# Shaping a nanobody against an RHS repeat protein

The surface this nanobody covers combines short strands, bearing aromatic and other hydrophobic side chains, with loops that expose backbone and charged groups. It belongs to an RHS repeat domain-containing protein from Enterobacteriaceae, and the sequence here may be just one domain. All structures and binding changes below come from computation, not from experiment.

Target: ELRREYDELGRLIQETAPDGDITRYRYDNPHSDLPCATEDATDSRKTMTWSRYGQLLSFTDCSGYVTRYDHDRFGQMTAVHREEG

Starting nanobody: QVQLQESGGGLVQAGGSLRLSCAASEHLSSIIATGWFRQAPGKEREFVAAILLIIGPTYYADSVKGRFTISRDNAKRTQYLQMSSLKPEDTAVYYCAAARPARTVRRLEPYDYWGQGTQVTVSS

A model of the two together, with the target as the first chain:
């Protein structure tokens, strides 16, 4: 049974799949629809940051490895920088 | 030049279901989200649903929450709107759209790519 929960701004904060898998979404900017983190049922967390124009700048996986993204002035991605610990 | 193509519209009785499809005729660069909007005669085009491509959350207008589901097949560059429990109030031309990077995906402004629209008519 699919279930969805939303915050007062109408943004998805939790989705429960029919098999019981849970994904949570967190937001740190009330003026943005873009999430800053996702979490699964075990509280494993992935985080991301966005430019003021909505371009993905960084992604940090559950193990803490960071990927950074460069963009040109037209918004096209020009580089991907992976960091390994 | 047409970059998005809708299909699946038609006439359906209230309580029925329809599935709309939207395929890109070519690759669309630098999009962050895809979505659906609708416009009834004499009314403004309004937001229906959107899906964020990289992270995955979906968004719905309050009037369709629980009845409509947006999904996407990235391999086919095709998005779908599954409409269930349809009401006469859902009668409109439905447009698929794709958004450039923006902080909001539930408003018209970031959507630069549009289909020509498909009519959905729900009879009582």
């Amino acid at each position: 049974e699919l279930r969805r929960e939303y915050d007062e701004l109408g943004r998805l904060i939790q989705e429960t799949a029919p098999d019981g898998d849970i994904t949570r979404y967190r937001y740190d900017n009330p003026h943005s629809d873009l999430p800053c983190a996702t979490e699964d049922a075990t509280d494993s967390r992935k985080t991301m940051t966005w430019s003021r124009y909505g371009q993905l700048l960084s992604f940090t996986d559950c193990s803490g490895y960071v990927t950074r993204y460069d963009h040109d002035r037209f918004g096209q991605m020009t580089a991907v920088h992976r960091e390994e610990g | 030049q047409v970059q998005l193509q809708e299909s699946g519209g038609g006439l359906v009785q209230a309580g029925g279901s329809l599935r709309l499809s939207c395929a890109a005729s070519e690759h669309l660069s630098s999009i962050i989200a895809t979505g659906w909007f609708r416009q009834a005669p004499g009314k403004e085009r309004e937001f229906v649903a959107a899906i964020l491509l990289i992270i995955g959350p979906t968004y719905y207008a309050d009037s369709v929450k629980g009845r409509f589901t947006i999904s996407r097949d990235n391999a086919k560059r095709t998005q779908y709107l599954q409409m269930s429990s349809l009401k006469p109030e859902d009668t409109a031309v439905y447009y698929c759209a794709a958004a450039r990077p923006a902080r909001t995906v539930r408003r018209l402004e970031p959507y630069d790519y549009w289909g020509q629209g498909t009519q959905v008519t729900v009879s009582s």

Residues are numbered sequentially along each chain, not by an antibody scheme. Each step makes one mutation in the nanobody and compares it with the current lead, initially the starting design.

## Step 1: L108->A

What happens when this CDR3 leucine shrinks to alanine?

Result: The mutation is predicted to be tolerated, and the lead stays. Neither side chain makes lasting contact with the target. Framework Y60 picks up a hydrogen bond to target R4, without evident benefit.

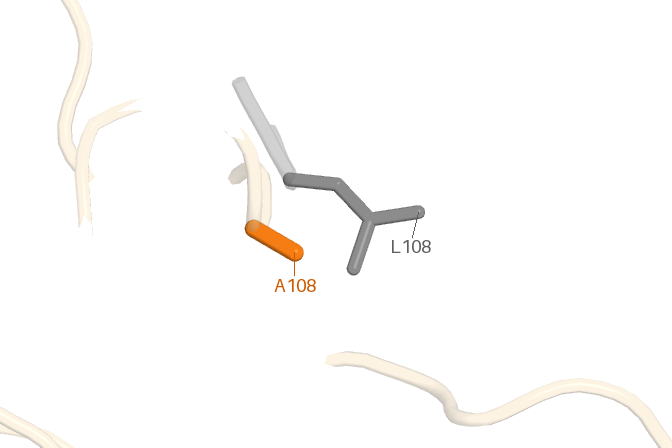
L108->A, with the old side chain gray and the new one orange; target residues, blue in these close-ups, are too distant to appear. These views use one predicted model apiece and draw its polar contacts as dashes; the discussion ignores those that don't recur across predictions.

## Step 2: R103->L

Can leucine stand in for this CDR3 arginine?

Result: Predicted affinity is about the same, so the lead is unchanged. Leucine loses arginine's hydrogen bond to the backbone of target R52, but still rests against S32 and R52. Its backbone keeps the bonds to target S32 and D33, which suggests that the charge is dispensable.

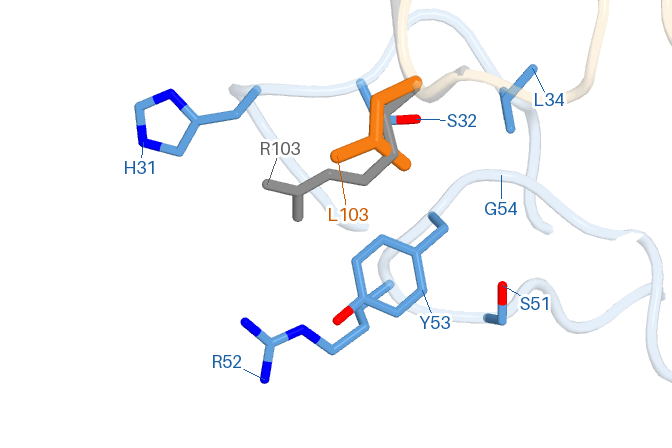
R103->L beside target S32, R52 and Y53.

## Step 3: P101->I

How does isoleucine fare in place of this CDR3 proline?

Result: It is predicted to be severely damaging and is dropped. Proline lies against target G54 and Q55, whereas isoleucine meets Y53 and Q55. Neighboring binder A102 loses its backbone hydrogen bond to Y53, so the branched side chain may be pushing the loop out of position.

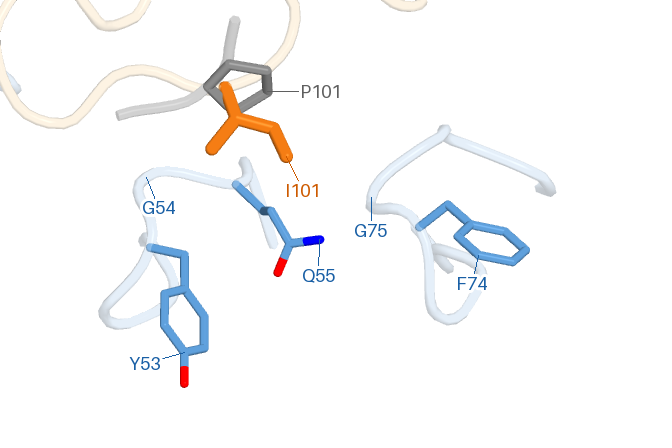
P101->I near target Y53, G54 and Q55.

## Step 4: P101->G

What if the same position has no side chain?

Result: Predicted affinity is higher, and P101->G becomes the current lead. Glycine only grazes target Y53, G54 and Q55, but binder A102 adds a backbone hydrogen bond to G54, and binder S30 gains one to the backbone of M77. Some contacts elsewhere disappear. Removing the proline ring plausibly lets the two backbones fit more closely.

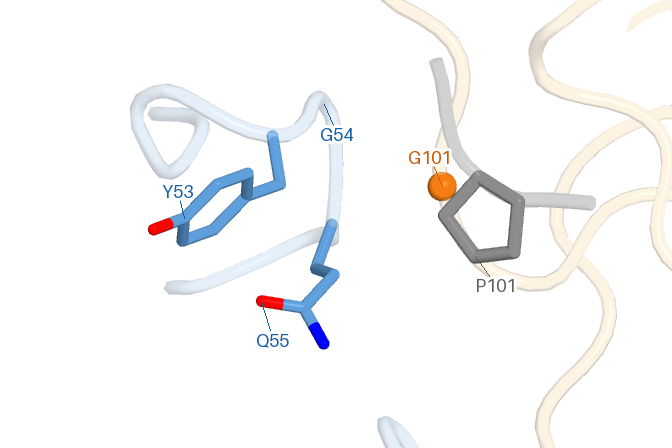
P101->G alongside target Y53, G54 and Q55.

## Step 5: S30->F

What does an aromatic ring do at this CDR1 position?

Result: The mutation is predicted to be damaging and is not kept. Serine hydrogen-bonds to target Q76 and the backbone of M77; phenylalanine instead leans on L56 and M77. Either the ring's bulk or the lost polar bonds could be responsible.

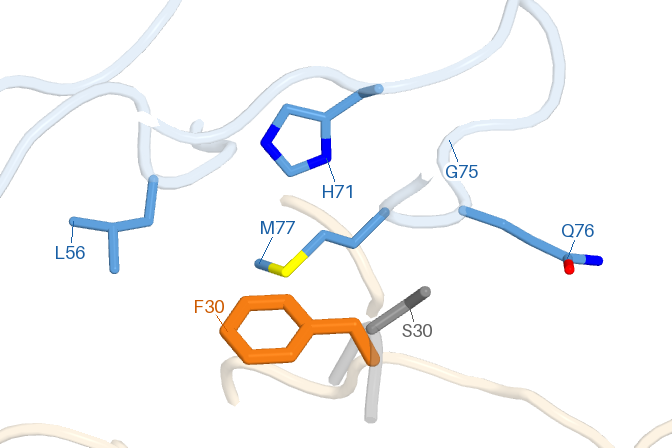
S30->F near target L56, Q76 and M77.

## Step 6: Y59->L

Can leucine replace this CDR2 tyrosine?

Result: Predicted affinity is lower, and Y59 stays. Both residues lie against target D33, but only tyrosine hydrogen-bonds to its backbone. Leucine has no hydroxyl to offer, and contacts gained elsewhere apparently do not compensate.

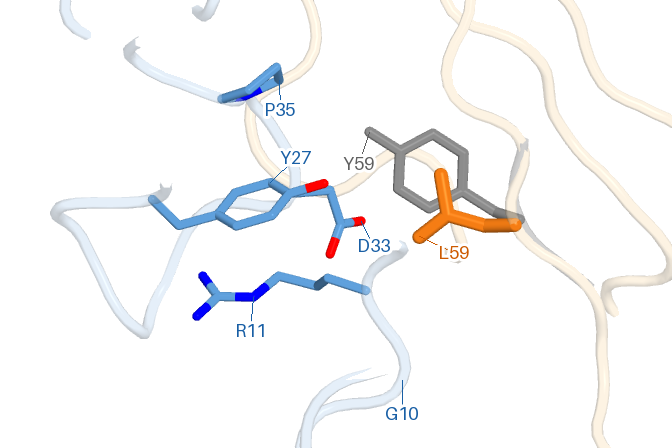
Y59->L near target Y27, D33 and P35.

## Step 7: P57->K

What follows when this CDR2 proline becomes lysine?

Result: The change is predicted to be advantageous and joins G101 in the lead. Proline touches target Y25 and P35, while lysine also reaches L12. Binder L52 and I54 gain contact with target W50 as I55 loses it. Lysine forms no salt bridge, so its hydrocarbon stem is probably the useful part.

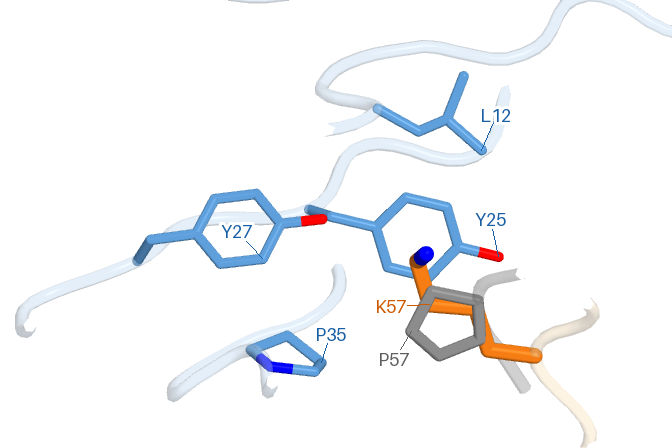
P57->K among target L12, Y25 and P35.

## Step 8: A102->G

What is the effect of a second glycine in this stretch of CDR3?

Result: Lower affinity is predicted, so A102 remains. The backbone bonds to target Y53 and G54 survive, although binder R103 shifts its packing from Y53 to S32. The contacts do not clearly explain the loss; consecutive glycines may leave the loop too flexible.

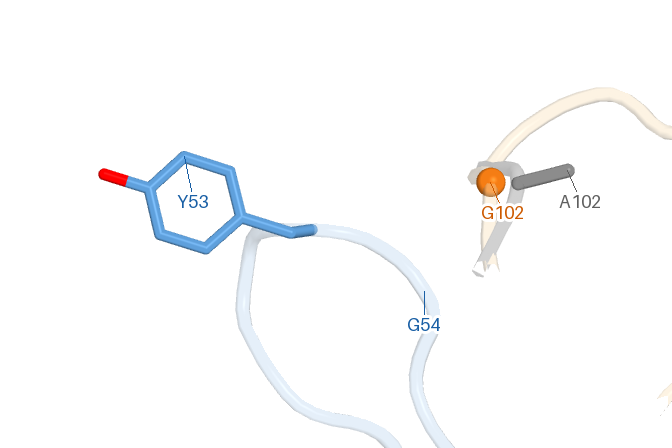
A102->G beside target Y53 and G54.

## Step 9: K57->L

How does leucine compare with the lead's lysine in CDR2?

Result: Predicted affinity is higher, and L57 is carried forward with G101. Leucine touches the same target residues, L12, Y25 and P35, and likely suits this hydrophobic patch better because it brings no charge. Binder R106 also gains hydrogen bonds to the backbone of target L9 and G10.

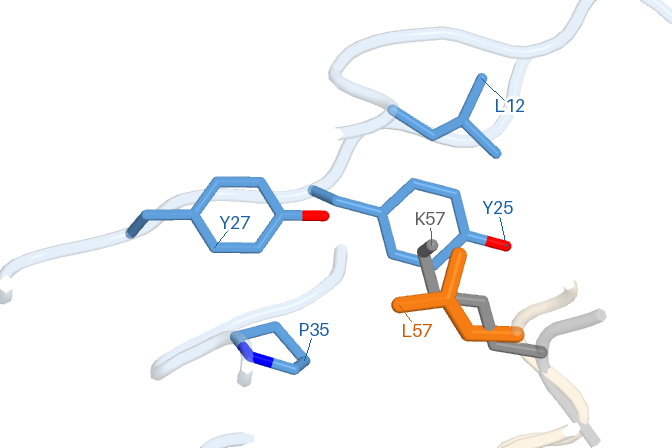
K57->L among target L12, Y25 and P35.

## Step 10: I55->V

Does trimming this CDR2 isoleucine by one carbon matter?

Result: Valine is predicted to be tolerated, leaving the lead as it is. It keeps isoleucine's contacts with target T38 and M48 but no longer reaches Y25. Binder I54 regains contact with W50, perhaps offsetting that loss.

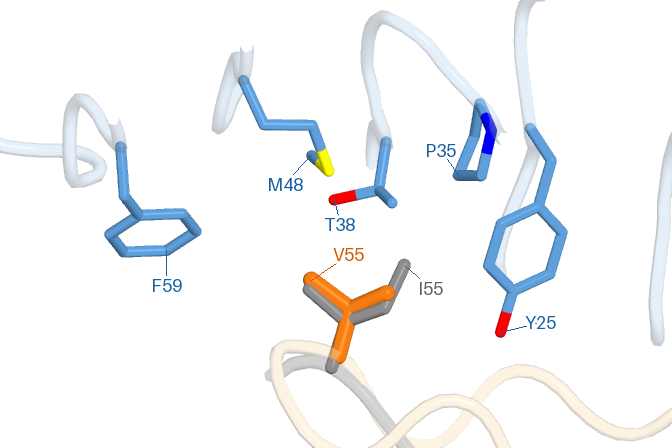
I55->V near target Y25, T38 and M48.

## Step 11: G101->S

What happens when serine replaces the lead's glycine in CDR3?

Result: Predicted affinity barely changes, and G101 is retained. Serine sits more firmly against target G54 and Q55, while binder A102 loses its backbone bond to Y53. Isoleucine lost that bond too, so its much poorer outcome probably involves bulk as well.

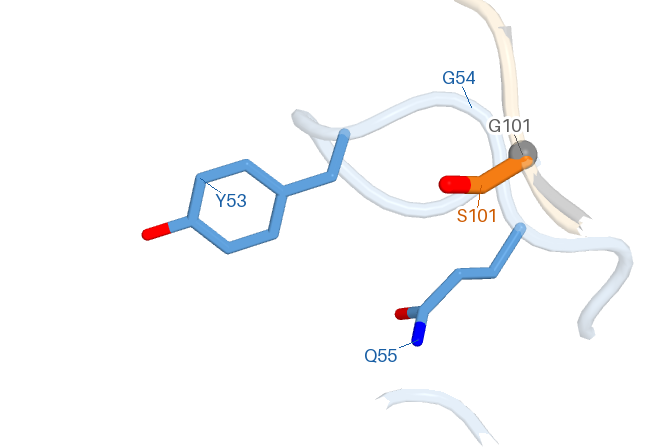
G101->S alongside target Y53, G54 and Q55.

## Step 12: S29->L

How does a larger, hydrophobic residue fare here in CDR1?

Result: The mutation is predicted to be neutral and is set aside. Serine and leucine both merely brush target M77, so the added carbons seem to find little to bury against.

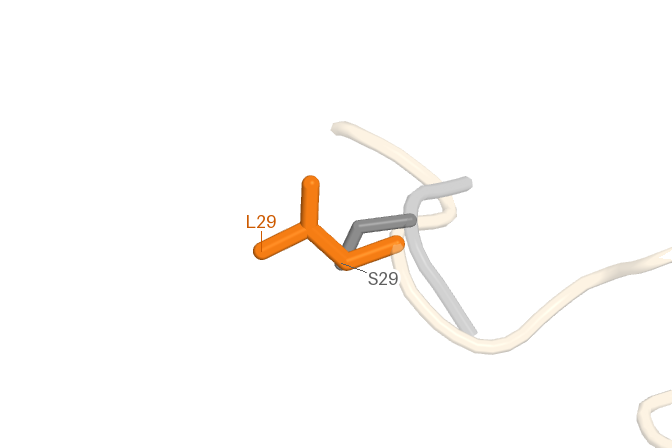
S29->L, with no target residue near enough to draw.

## Step 13: R103->N

Can a short, polar residue take this CDR3 arginine's place?

Result: Asparagine is predicted to be tolerated, and the lead keeps R103. Packing against target R52 and Y53 gives way to a hydrogen bond with the backbone of R52. As with leucine, the binder's backbone bonds to S32 and D33 persist, and these appear to matter more than the side chain.

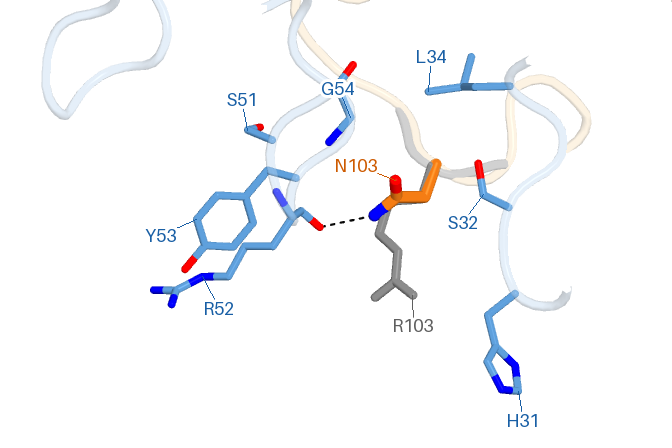
R103->N beside target S32, R52 and Y53.

## Step 14: S30->A

What if this CDR1 serine loses its hydroxyl?

Result: Predicted affinity holds about level, and S30 stays. Alanine gives up the hydrogen bond to the backbone of target M77 and scarcely touches that residue. Since the bond seems expendable, size is the likelier reason for phenylalanine's earlier outcome.

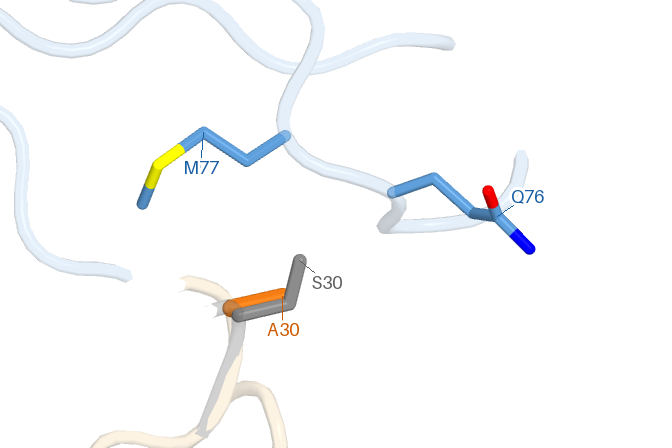
S30->A near target Q76 and M77.

## Step 15: Y59->R

What does a positive charge do at this CDR2 position?

Result: Predicted affinity is far lower, so the mutation is discarded. Arginine trades tyrosine's packing and hydrogen bond at target D33 for a salt bridge to it and a bond to the backbone of G10. Meanwhile, binder R106 loses its bonds to target L9 and G10. The two arginines may compete for one site, and neither replacement at 59 preserves tyrosine's bond to the D33 backbone.

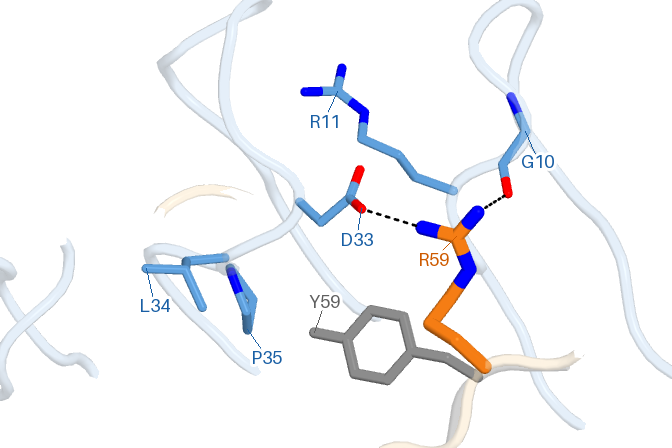
Y59->R near target G10, R11 and D33.

## Step 16: L57->F

How does phenylalanine compare with the lead's leucine in CDR2?

Result: It is predicted to be damaging, and L57 remains. The ring still contacts target L12, Y25 and P35, but binder I55 loses Y25 and T38, and binder R106 loses its bond to L9. A broad, rigid ring probably displaces neighbors where leucine or flexible lysine can fit.

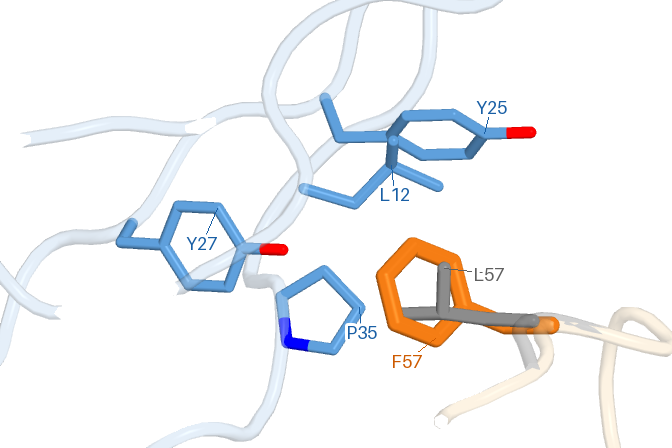
L57->F among target L12, Y25 and P35.

## The resulting design

The best design carries P57->L/P101->G. Its predicted affinity is far higher than that of the starting nanobody, and its interface is modelled with confidence.

Final nanobody: QVQLQESGGGLVQAGGSLRLSCAASEHLSSIIATGWFRQAPGKEREFVAAILLIIGLTYYADSVKGRFTISRDNAKRTQYLQMSSLKPEDTAVYYCAAARGARTVRRLEPYDYWGQGTQVTVSS

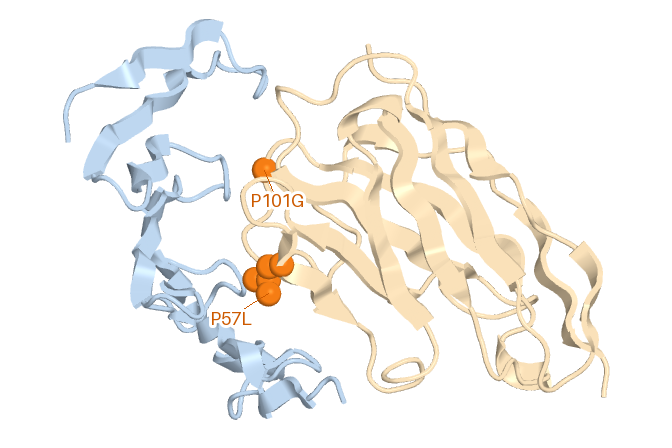
The whole final complex, with the target pale blue, the binder pale orange and the side chains that differ from the start as orange spheres.

## What this target wants from a binder

The predictions favor aliphatic side chains over the target's hydrophobic face. Leucine does best of those tried at binder 57, against target L12, Y25 and P35, while isoleucine or valine serves at 55, against T38 and M48. Binder I32, L52 and I54 extend this coverage across target L34, W50, L56 and F59, though they were not varied.

Around target D33, the predictions favor keeping binder Y59. Binder R106, also unvaried, supplies a salt bridge there and bonds to the backbone of target L9 and G10.

Along CDR3, backbone fit appears to count most. Glycine or serine at 101 and alanine at 102 are favored beside target Y53 and G54, while 103 accepts varied side chains as its backbone bonds to S32 and D33. In CDR1, position 30 is best kept small; positions 29 and 108 appear to contribute little.

The predictions argue against isoleucine at 101, phenylalanine at 30 or 57, glycine at 102 next to G101, and leucine or, especially, arginine at 59.